Changing an antibody Fv against an AraC/XylS-type helix-turn-helix domain

The target was an AraC/XylS-type helix-turn-helix protein from Niastella, possibly one domain of a larger chain. The site lay on its helices and adjoining loops, where hydrophobic side chains mingled with charged ones. All structures and binding outcomes described here came from computation rather than measurement.

Target sequence: MKRSTTLSVQDINRVQEAAQILARHLSQDITIKELAGLVLLSEKKLKLGFKHEFEMGVHAYLRYIRLEKVKELLVQNKPLKAIAKESGFKSESGLSKTFKKVVGVTPGEWKTRYEQLDRVI

Starting Fv: VH: EVQLVESGGGLVQPGGSLRLSCAASGFRIRYHYMHWVRQAPGKGLEWVASISLLIDFSSYADSVKGRFTISADTSKNTAYLQMNSLRAEDTAVYYCARENGESDDLDFAFDYWGQGTLVTVSS VL: DIQMTQSPSSLSASVGDRVTITCRASQSIGNDLAWYQQKPGKAPKLLIYSADSLESGVPSRFSGSRSGTDFTLTISSLQPEDFATYYCQQTKDGPEFRTFGQGTKVEIK

Folding the sequences together gives this model.
């Protein structure tokens, strides 16, 4: 049986701080090493902490919050080029491919469905 | 240990309704896509519906849209499939499955499945 | 829509045989393909994800590979417990487009 790393209450608080740093800096390419350093955790504890707190890896969490920002900006009718920049995607193509793979529909189709629900009211 | 346990299957007449449950343990359904996949007797696997509470999205196969509703309750760690206006062609074993949400590599394979619950729609 | 075509539909083989099963995508899906094993009366079990990555606990006699839009599951030396139906699944698009192949039944000769 593989020995597991124990996470203290302080470790968990630092994991939550790391998540907040990611949310405030969506457009930055922060490495796991840099993020761990910013919150005074080892990379191992940071990775274990994200799986414990969010049941996903650090990169998967960043991808999730970037896509939530994309939805927010789509509702504001911003063009995809601006959305990619503000949400931390390097290109419109990369944004669209990732959005479709994770969300299940293209950004345009998602926005259309969102607007149809709004018009029904 | 990750486990999924389906329940709520049974015999129902055409036009009837059933509610399937998928009780999850060993993980929190809040953080994973959950899927319903069915298999008619002697046939292959057919995706039915999916839900993600995390990204607030649900989707359905065309064959069930308007008749089936997927939902989940995080307090019970359970996903549900409400099946209305049932037809003979809905007869199948219904599996629930978890999509792997742990990988940074965009791996969306179904890594855990329940044992299934049989739905029979017969007059 | 991406269609997944499996071949053969069934095959007969003996213990110790090398078995190959193919799955063809109607368009490019990169490495976004999974393989599942299903024994009669049981739920499917994940074998391979991302075309060639072995799921934890799966025997090393199973392997996956890709050539363009053609994907292959290989069992290097068939064992008695490997007689089952095998399914591929494309995982490129979101959940409503994650389609399965029709299955390949591997039977005892």
């Amino acid at each position: 049986m593989k020995r597991s790393t124990t996470l203290s209450v302080q470790d968990i608080n630092r994991v939550q701080e790391a998540a907040q740093i990611l949310a405030r800096h969506l457009s930055q390419d922060i490495t796991i090493k840099e993020l761990a350093g910013l919150v005074l955790l080892s990379e191992k504890k940071l990775k274990l902490g994200f799986k414990h707190e969010f049941e996903m890896g650090v990169h998967a969490y960043l991808r999730y919050i970037r896509l939530e920002k994309v939805k927010e900006l789509l509702v504001q009718n911003k063009p995809l080029k601006a959305i990619a920049k503000e949400s931390g995607f390097k290109s419109e193509s990369g944004l669209s491919k990732t959005f479709k793979k994770v969300v299940g529909v293209t950004p345009g189709e998602w926005k259309t469905r969102y607007e149809q629900l709004d018009r029904v009211i | 240990e990750v486990q999924l346990v389906e329940s709520g299957g049974g015999l129902v007449q055409p036009g009837g309704s059933l509610r399937l449950s998928c009780a999850a343990s060993g993980f929190r359904i809040r953080y994973h896509y959950m899927h319903w996949v069915r298999q008619a007797p002697g046939k292959g696997l057919e995706w039915v519906a999916s839900i993600s509470l995390l990204i607030d999205f649900s989707s359905y196969a065309d064959s069930v849209k308007g008749r089936f509703t997927i939902s989940a309750d995080t307090s019970k760690n359970t996903a549900y499939l409400q099946m209305n206006s049932l037809r003979a062609e809905d007869t199948a074993v219904y599996y629930c499955a978890r999509e792997n949400g742990e990988s940074d590599d965009l791996d969306f394979a179904f890594d855990y499945w329940g044992q299934g619950t049989l739905v029979t729609v017969s007059s | 829509d991406i269609q997944m075509t499996q071949s053969p539909s069934s095959l007969s083989a003996s213990v110790g045989d090398r078995v190959t099963i193919t799955c063809r995508a109607s368009q490019s899906i990169g490495n976004d393909l999974a393989w599942y094993q299903q024994k009669p009366g049981k739920a499917p079990k994940l074998l391979i994800y991302s075309a060639d990555s072995l799921e934890s606990g799966v025997p090393s006699r199973f392997s996956g590979s890709r050539s363009g839009t053609d994907f292959t599951l290989t069992i290097s030396s068939l064992q008695p417990e490997d007689f089952a139906t095998y399914y591929c699944q494309q995982t490129k698009d979101g959940p409503e487009f994650r389609t399965f192949g029709q299955g390949t039944k591997v039977e005892i000769k």

Residues are numbered sequentially along each chain, and antibody residues are marked VH or VL. At the start, CDR-H1 faced target Glu55, CDR-H2 lay against target Tyr64 and Val103, and CDR-H3 and VL met around target Lys101. Each candidate was compared with its parent, the best design up to that point.

The first candidate, VH D105S in CDR-H3, was predicted to stabilize the complex and became the parent. Neither side chain touched the target steadily. Elsewhere, VH Asp56 gained a salt bridge to target Arg119, while VL Gly94 lost a backbone hydrogen bond to target Lys100. Removing a charge from this acidic loop may have helped indirectly.

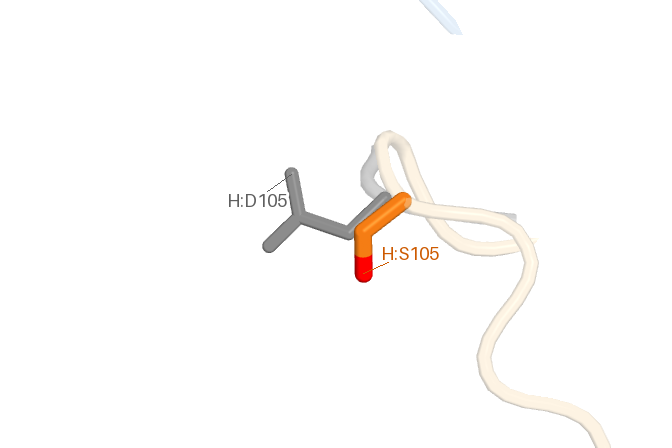
VH D105S, with no target residue near enough to draw; close-ups show old side chains in gray, new ones in orange and target residues in blue. Only one of the repeated predictions is pictured each time, with dashes for its possible hydrogen bonds; a bond that most other predictions lack is treated as absent in the text.

VH D56E in CDR-H2 left predicted affinity about the same and was not kept. The longer glutamate gave up the salt bridge to target Arg119, suggesting that this pairing contributed little.

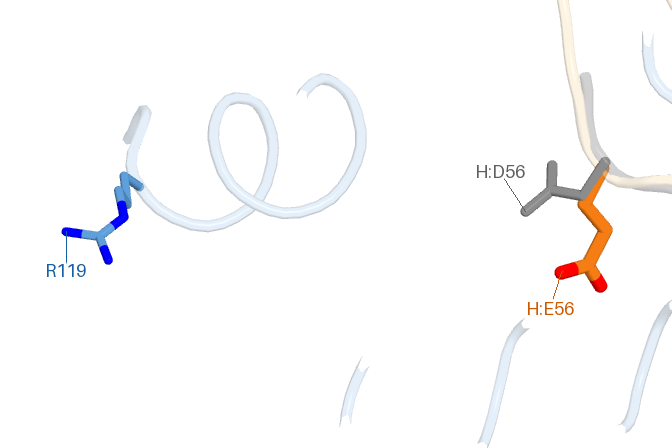
VH D56E beside target Arg119.

With VH D104Q in CDR-H3, the complex was predicted to be greatly destabilized. The aspartate had rested against target His59 and hydrogen-bonded to the backbone of Ala60, while its own backbone bonded to Arg63. The candidate could not be docked reliably. A short carboxylate suits the exposed amides at the start of a helix, which may explain why a longer, neutral side chain was a poor substitute.

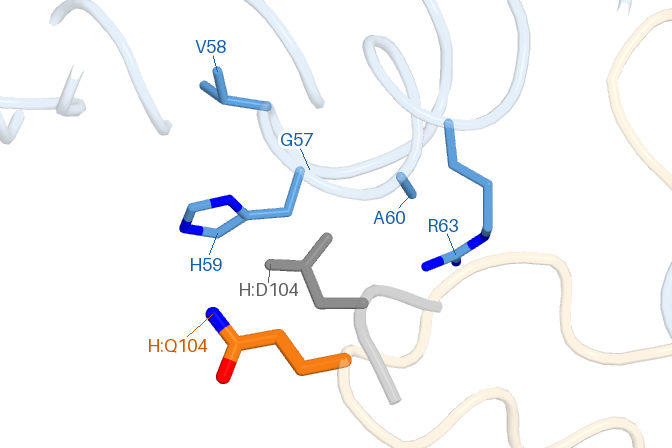
VH D104Q near target His59, Ala60 and Arg63.

Combining VH L54W, I55R and L106F gave a candidate far inferior by the score, with no dependable binding orientation. In the parent, VH Leu54 and Ile55 had lain against target Tyr64, Ile55 also against Val103, and VH Leu106 against Arg63 and Lys101. Added bulk or a charge on the hydrophobic patch could have been responsible, but the effects could not be separated.

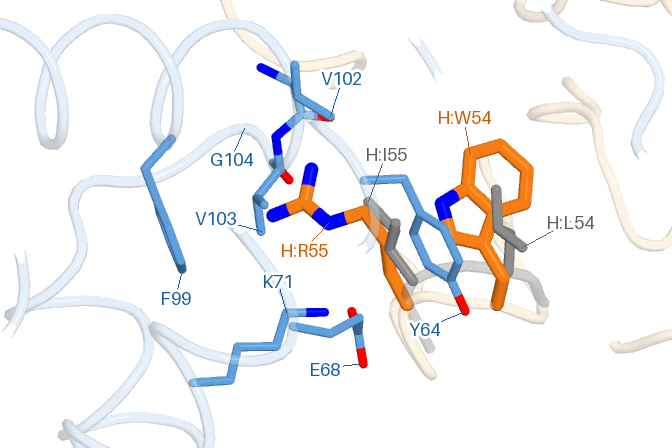
VH L54W and I55R, laid onto the parent's pose, near target Tyr64, Lys71 and Val103.

VH I55F alone was expected to enhance affinity and was carried forward. Phenylalanine kept the contacts with target Tyr64 and Val103 and the backbone hydrogen bond to Lys71, and also reached Leu67 and Val102. The ring probably filled this hydrophobic patch more completely. VH Leu54 gained contact with target Met56, while the Arg119 salt bridge disappeared.

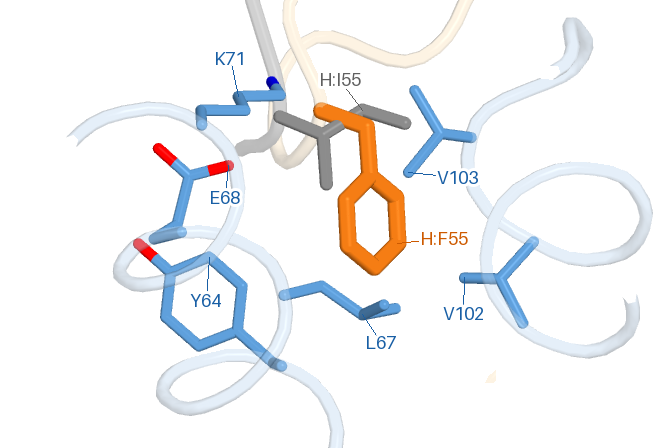
VH I55F among target Tyr64, Leu67, Val102 and Val103.

The CDR-H1 change VH Y31F was about level with the parent by the score and was set aside. Both rings lay against target Phe54 and Glu55, so the hydroxyl appeared dispensable.

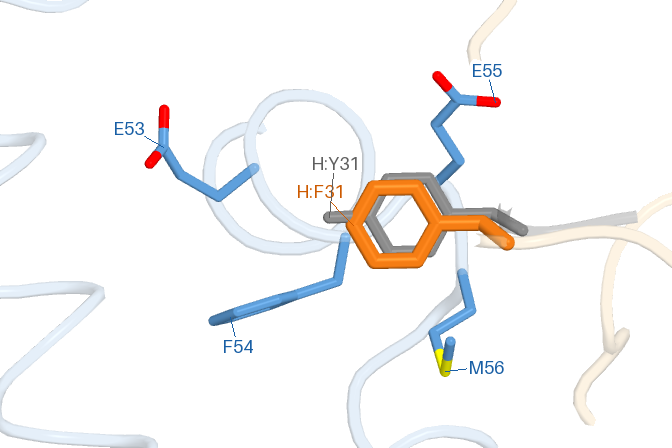
VH Y31F against target Phe54 and Glu55.

VH F55S together with VL D93I and P95R was expected to reduce affinity sharply, and no convincing complex emerged. Serine removed the ring from the hydrophobic patch, and isoleucine removed the charge that had paired VL Asp93 with target Lys100. VL Pro95 had only grazed target Gly104, though it may have shaped CDR-L3. Any of these losses could have mattered.

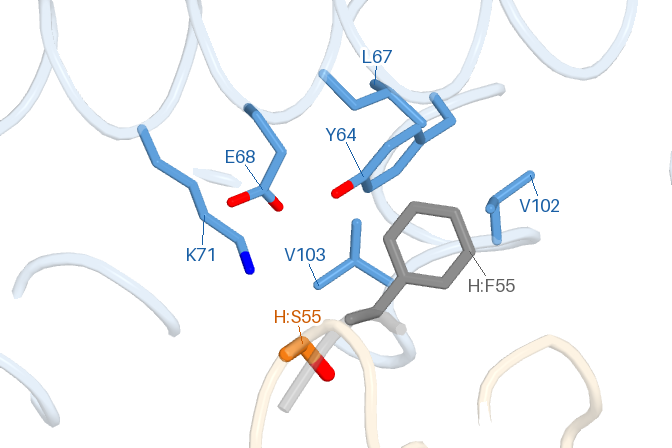
VH F55S, laid onto the parent's pose, near target Tyr64, Leu67, Val102 and Val103.

The next candidate joined VH Y31F with VH M34I and F110Y. It was predicted to stabilize the complex greatly and became the parent. VH Phe31 still lay against target Phe54 and Glu55, and the other two positions made no steady target contact before or after. Yet the backbones of VL Thr91 and Lys92 gained hydrogen bonds to target Lys101, and that of VL Gly94 to Lys100, while VH Tyr33 lost one to the Val102 backbone. Because Y31F alone had been neutral, the other changes may have helped seat the loops, although no single change could be credited.

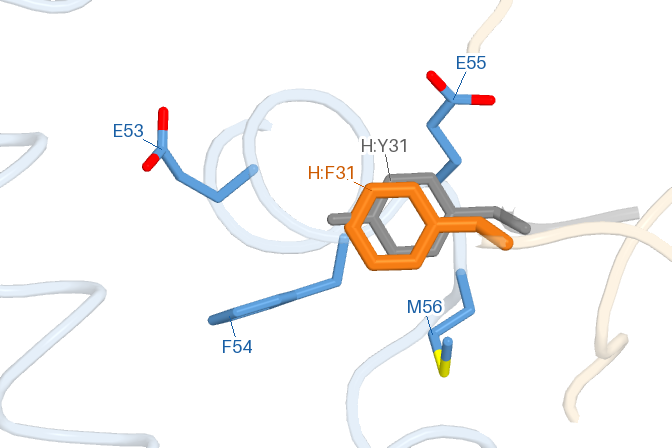
VH Y31F, one of this candidate's changes, beside target Phe54 and Glu55.

For VH R28S, F31Q and G101A together, a large reduction in affinity was expected. VH Arg28 had formed a salt bridge with target Glu55 and hydrogen bonds to the backbones of His52 and Glu53, whereas serine scarcely reached Glu55. VH Gln31 retained Glu55 but lost Phe54, and VH His32 lost its bond to Glu55. VH Ala101 merely brushed target Ala60. Dismantling the CDR-H1 network was the likeliest cause.

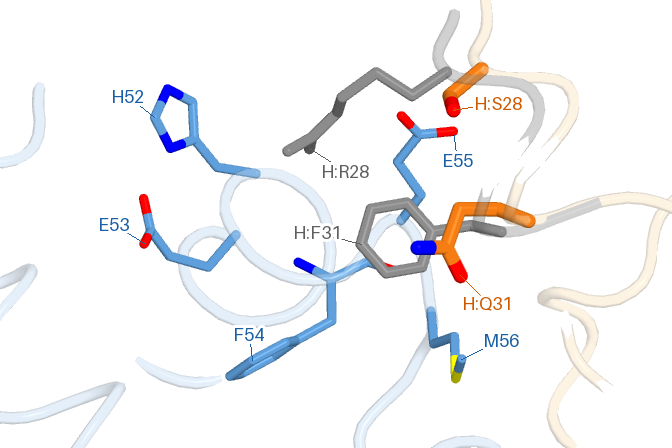
VH R28S and F31Q near target His52, Glu53, Phe54 and Glu55.

VH S103T in CDR-H3 made no appreciable difference to predicted stability and was not retained. Both residues bonded to target Arg63 through their backbone, which an extra methyl group evidently left undisturbed.

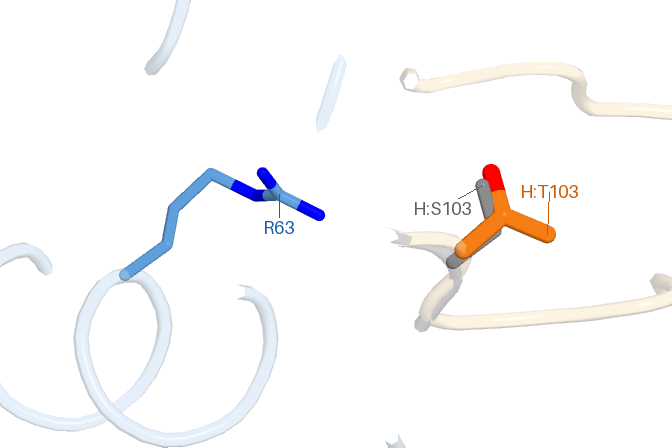
VH S103T beside target Arg63.

In CDR-L1, VL D32I proved inferior by the score. Isoleucine could not replace the salt bridge to target Lys101. The hydrogen bonds from VL Thr91 to Lys101 and from VH Asp104 to target Ala60 also vanished. A new salt bridge between VH Glu102 and target Lys51 apparently did not compensate.

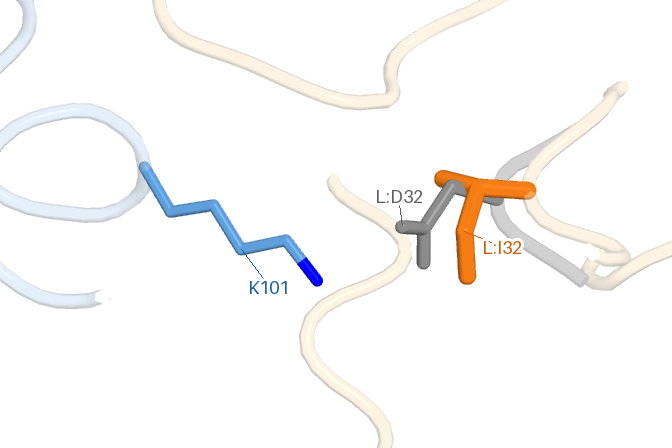
VL D32I beside target Lys101.

Predicted affinity was essentially unchanged by VH Y33W, S103P and F108Y, so the parent stood. VH Trp33 bonded to the backbone of target Val102 instead of Val103 and packed against the latter. VH Pro103 preserved the backbone bond to target Arg63, and VH Tyr108 kept contact with Lys101 but not Val102. These positions seemed tolerant, although gains and losses might have cancelled.

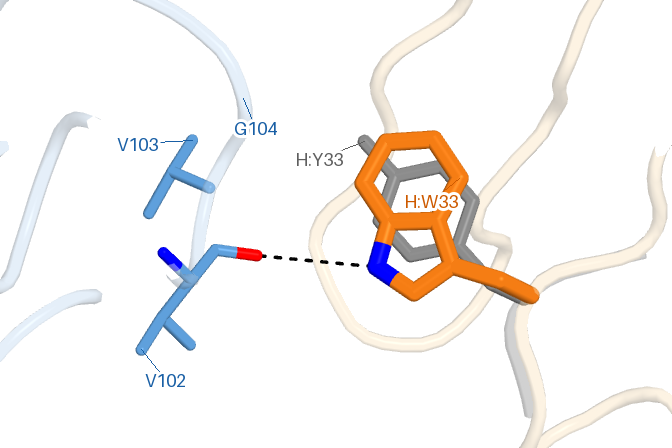
VH Y33W near target Val102, Val103 and Gly104.

VL D93T in CDR-L3 was predicted to destabilize the complex severely. Aspartate had packed against target Lys100 and paired with its charge, whereas threonine only skimmed Lys101. The backbone bonds of VL Lys92 and Gly94 were lost too, as was the contact of VH Phe57 with target Trp110, though VH Tyr33 regained its bond to Val102. The salt bridge probably helped hold the whole loop in place.

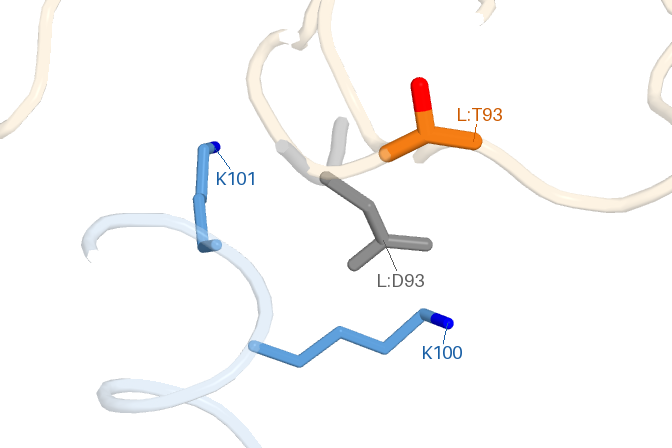
VL D93T near target Lys100 and Lys101.

A candidate carrying VH F31V, Y33S and L54I was expected to reduce affinity. VH Val31 exchanged target Phe54 for Met56, VH Ser33 lost the bond to the Val103 backbone, and VH Arg28 lost its bond to His52. VH Ile54 kept leucine's contacts with target Met56 and Tyr64, so loss of the aromatic side chains was the more plausible explanation.

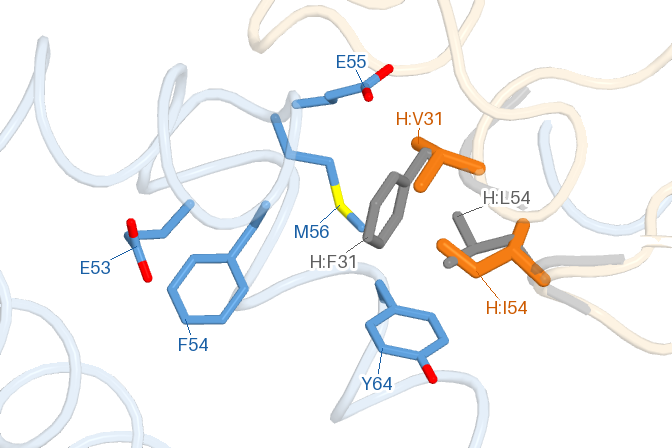
VH F31V and L54I near target Phe54, Glu55, Met56 and Tyr64.

VH Y33H, S52N and E102G together were inferior by the score. VH His33 made only slight contact with target Val103, although VH Asn52 added bonds to the backbones of Val102 and Val103. VH Gly102 traded glutamate's packing on target Met56 and salt bridge to Arg63 for a backbone bond to Gly57. VH Phe55 and Phe57 also gained contacts, but the additions apparently did not outweigh the losses.

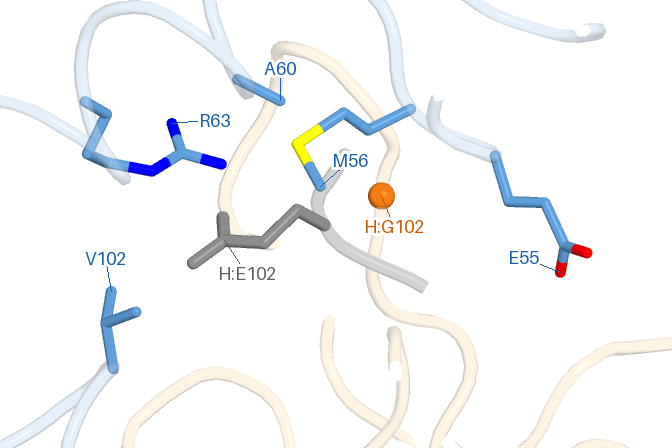
VH E102G near target Met56, Ala60 and Arg63.

A steep fall in affinity was expected for VL G94L. Leucine packed against target Lys100 but lost glycine's backbone hydrogen bond to it. The bond from VL Lys92 to target Lys101 also broke, along with the salt bridges from VL Asp93 to Lys100 and VL Glu96 to Arg113.

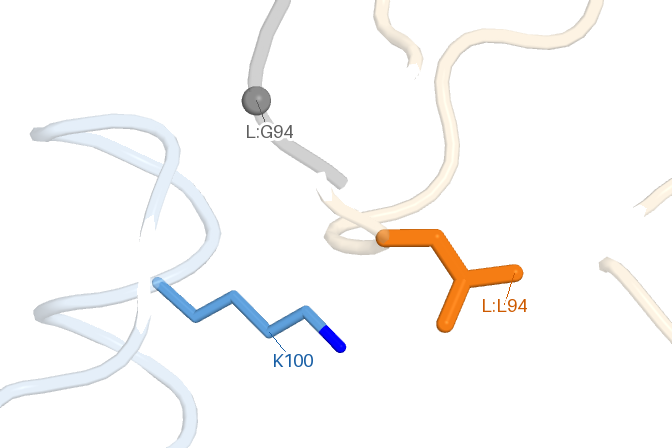
VL G94L beside target Lys100, with the parent laid onto the candidate's pose.

VL G94V was predicted to destabilize the complex greatly. Valine touched target Lys100 and Gly104, but the backbone bonds at VL positions 92 and 94 were again lost. VH contacts shifted toward target Val102 and Val103 and away from Leu67 and Trp110. Both substitutions suggested that the loop needed glycine's small size or backbone freedom.

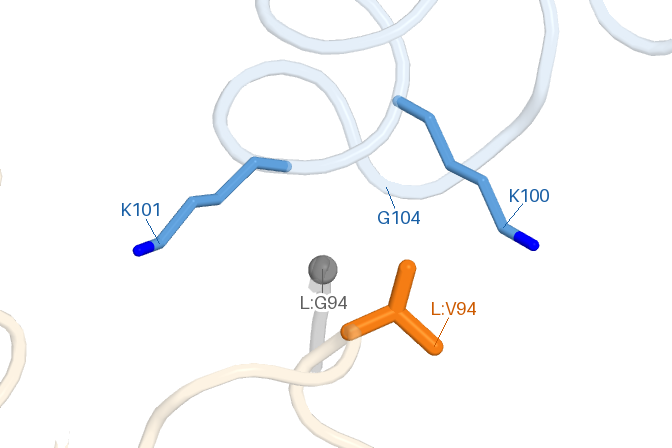
VL G94V near target Lys100, Lys101 and Gly104.

The best design carried VH Y31F, M34I, I55F, D105S and F110Y, with VL unchanged. It was far superior to the starting Fv by the score, and its interface was modelled with confidence.

Final Fv: VH: EVQLVESGGGLVQPGGSLRLSCAASGFRIRFHYIHWVRQAPGKGLEWVASISLLFDFSSYADSVKGRFTISADTSKNTAYLQMNSLRAEDTAVYYCARENGESDSLDFAYDYWGQGTLVTVSS VL: DIQMTQSPSSLSASVGDRVTITCRASQSIGNDLAWYQQKPGKAPKLLIYSADSLESGVPSRFSGSRSGTDFTLTISSLQPEDFATYYCQQTKDGPEFRTFGQGTKVEIK

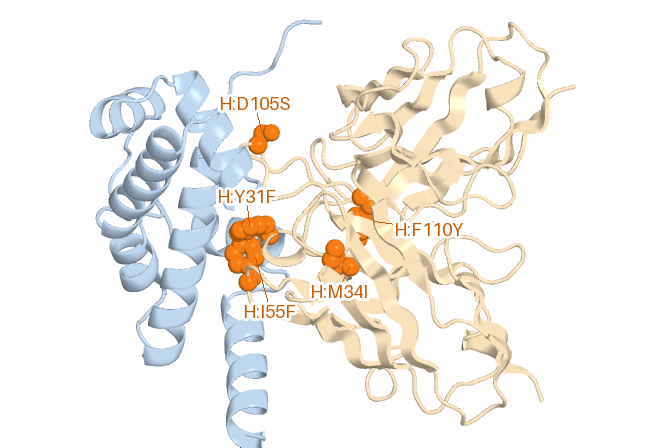
The final complex, with the target in pale blue, the Fv in pale orange and the changed side chains as orange spheres.

Overall, the predictions favored phenylalanine at VH 55, covering target Tyr64, Leu67, Val102 and Val103, beside an aliphatic residue at VH 54. They favored aspartates at VL 32 and VL 93 for target Lys101 and Lys100, glycine at VL 94 for the backbone bond, and aspartate at VH 104 against the Ala60 backbone. Evidence from combined changes also supported VH Arg28 at target Glu55, aromatic residues at VH 31 and 33, and VH Glu102 near target Arg63. Away from the target, serine was preferred to aspartate at VH 105, and VH Ile34 and Tyr110 were worth keeping together, while VH 56 and 103 tolerated conservative changes. The changes to avoid were those that neutralized the interface aspartates at VL 32, VL 93 or VH 104, put a bulky side chain at VL 94 or, less certainly, made VH 55 polar or charged.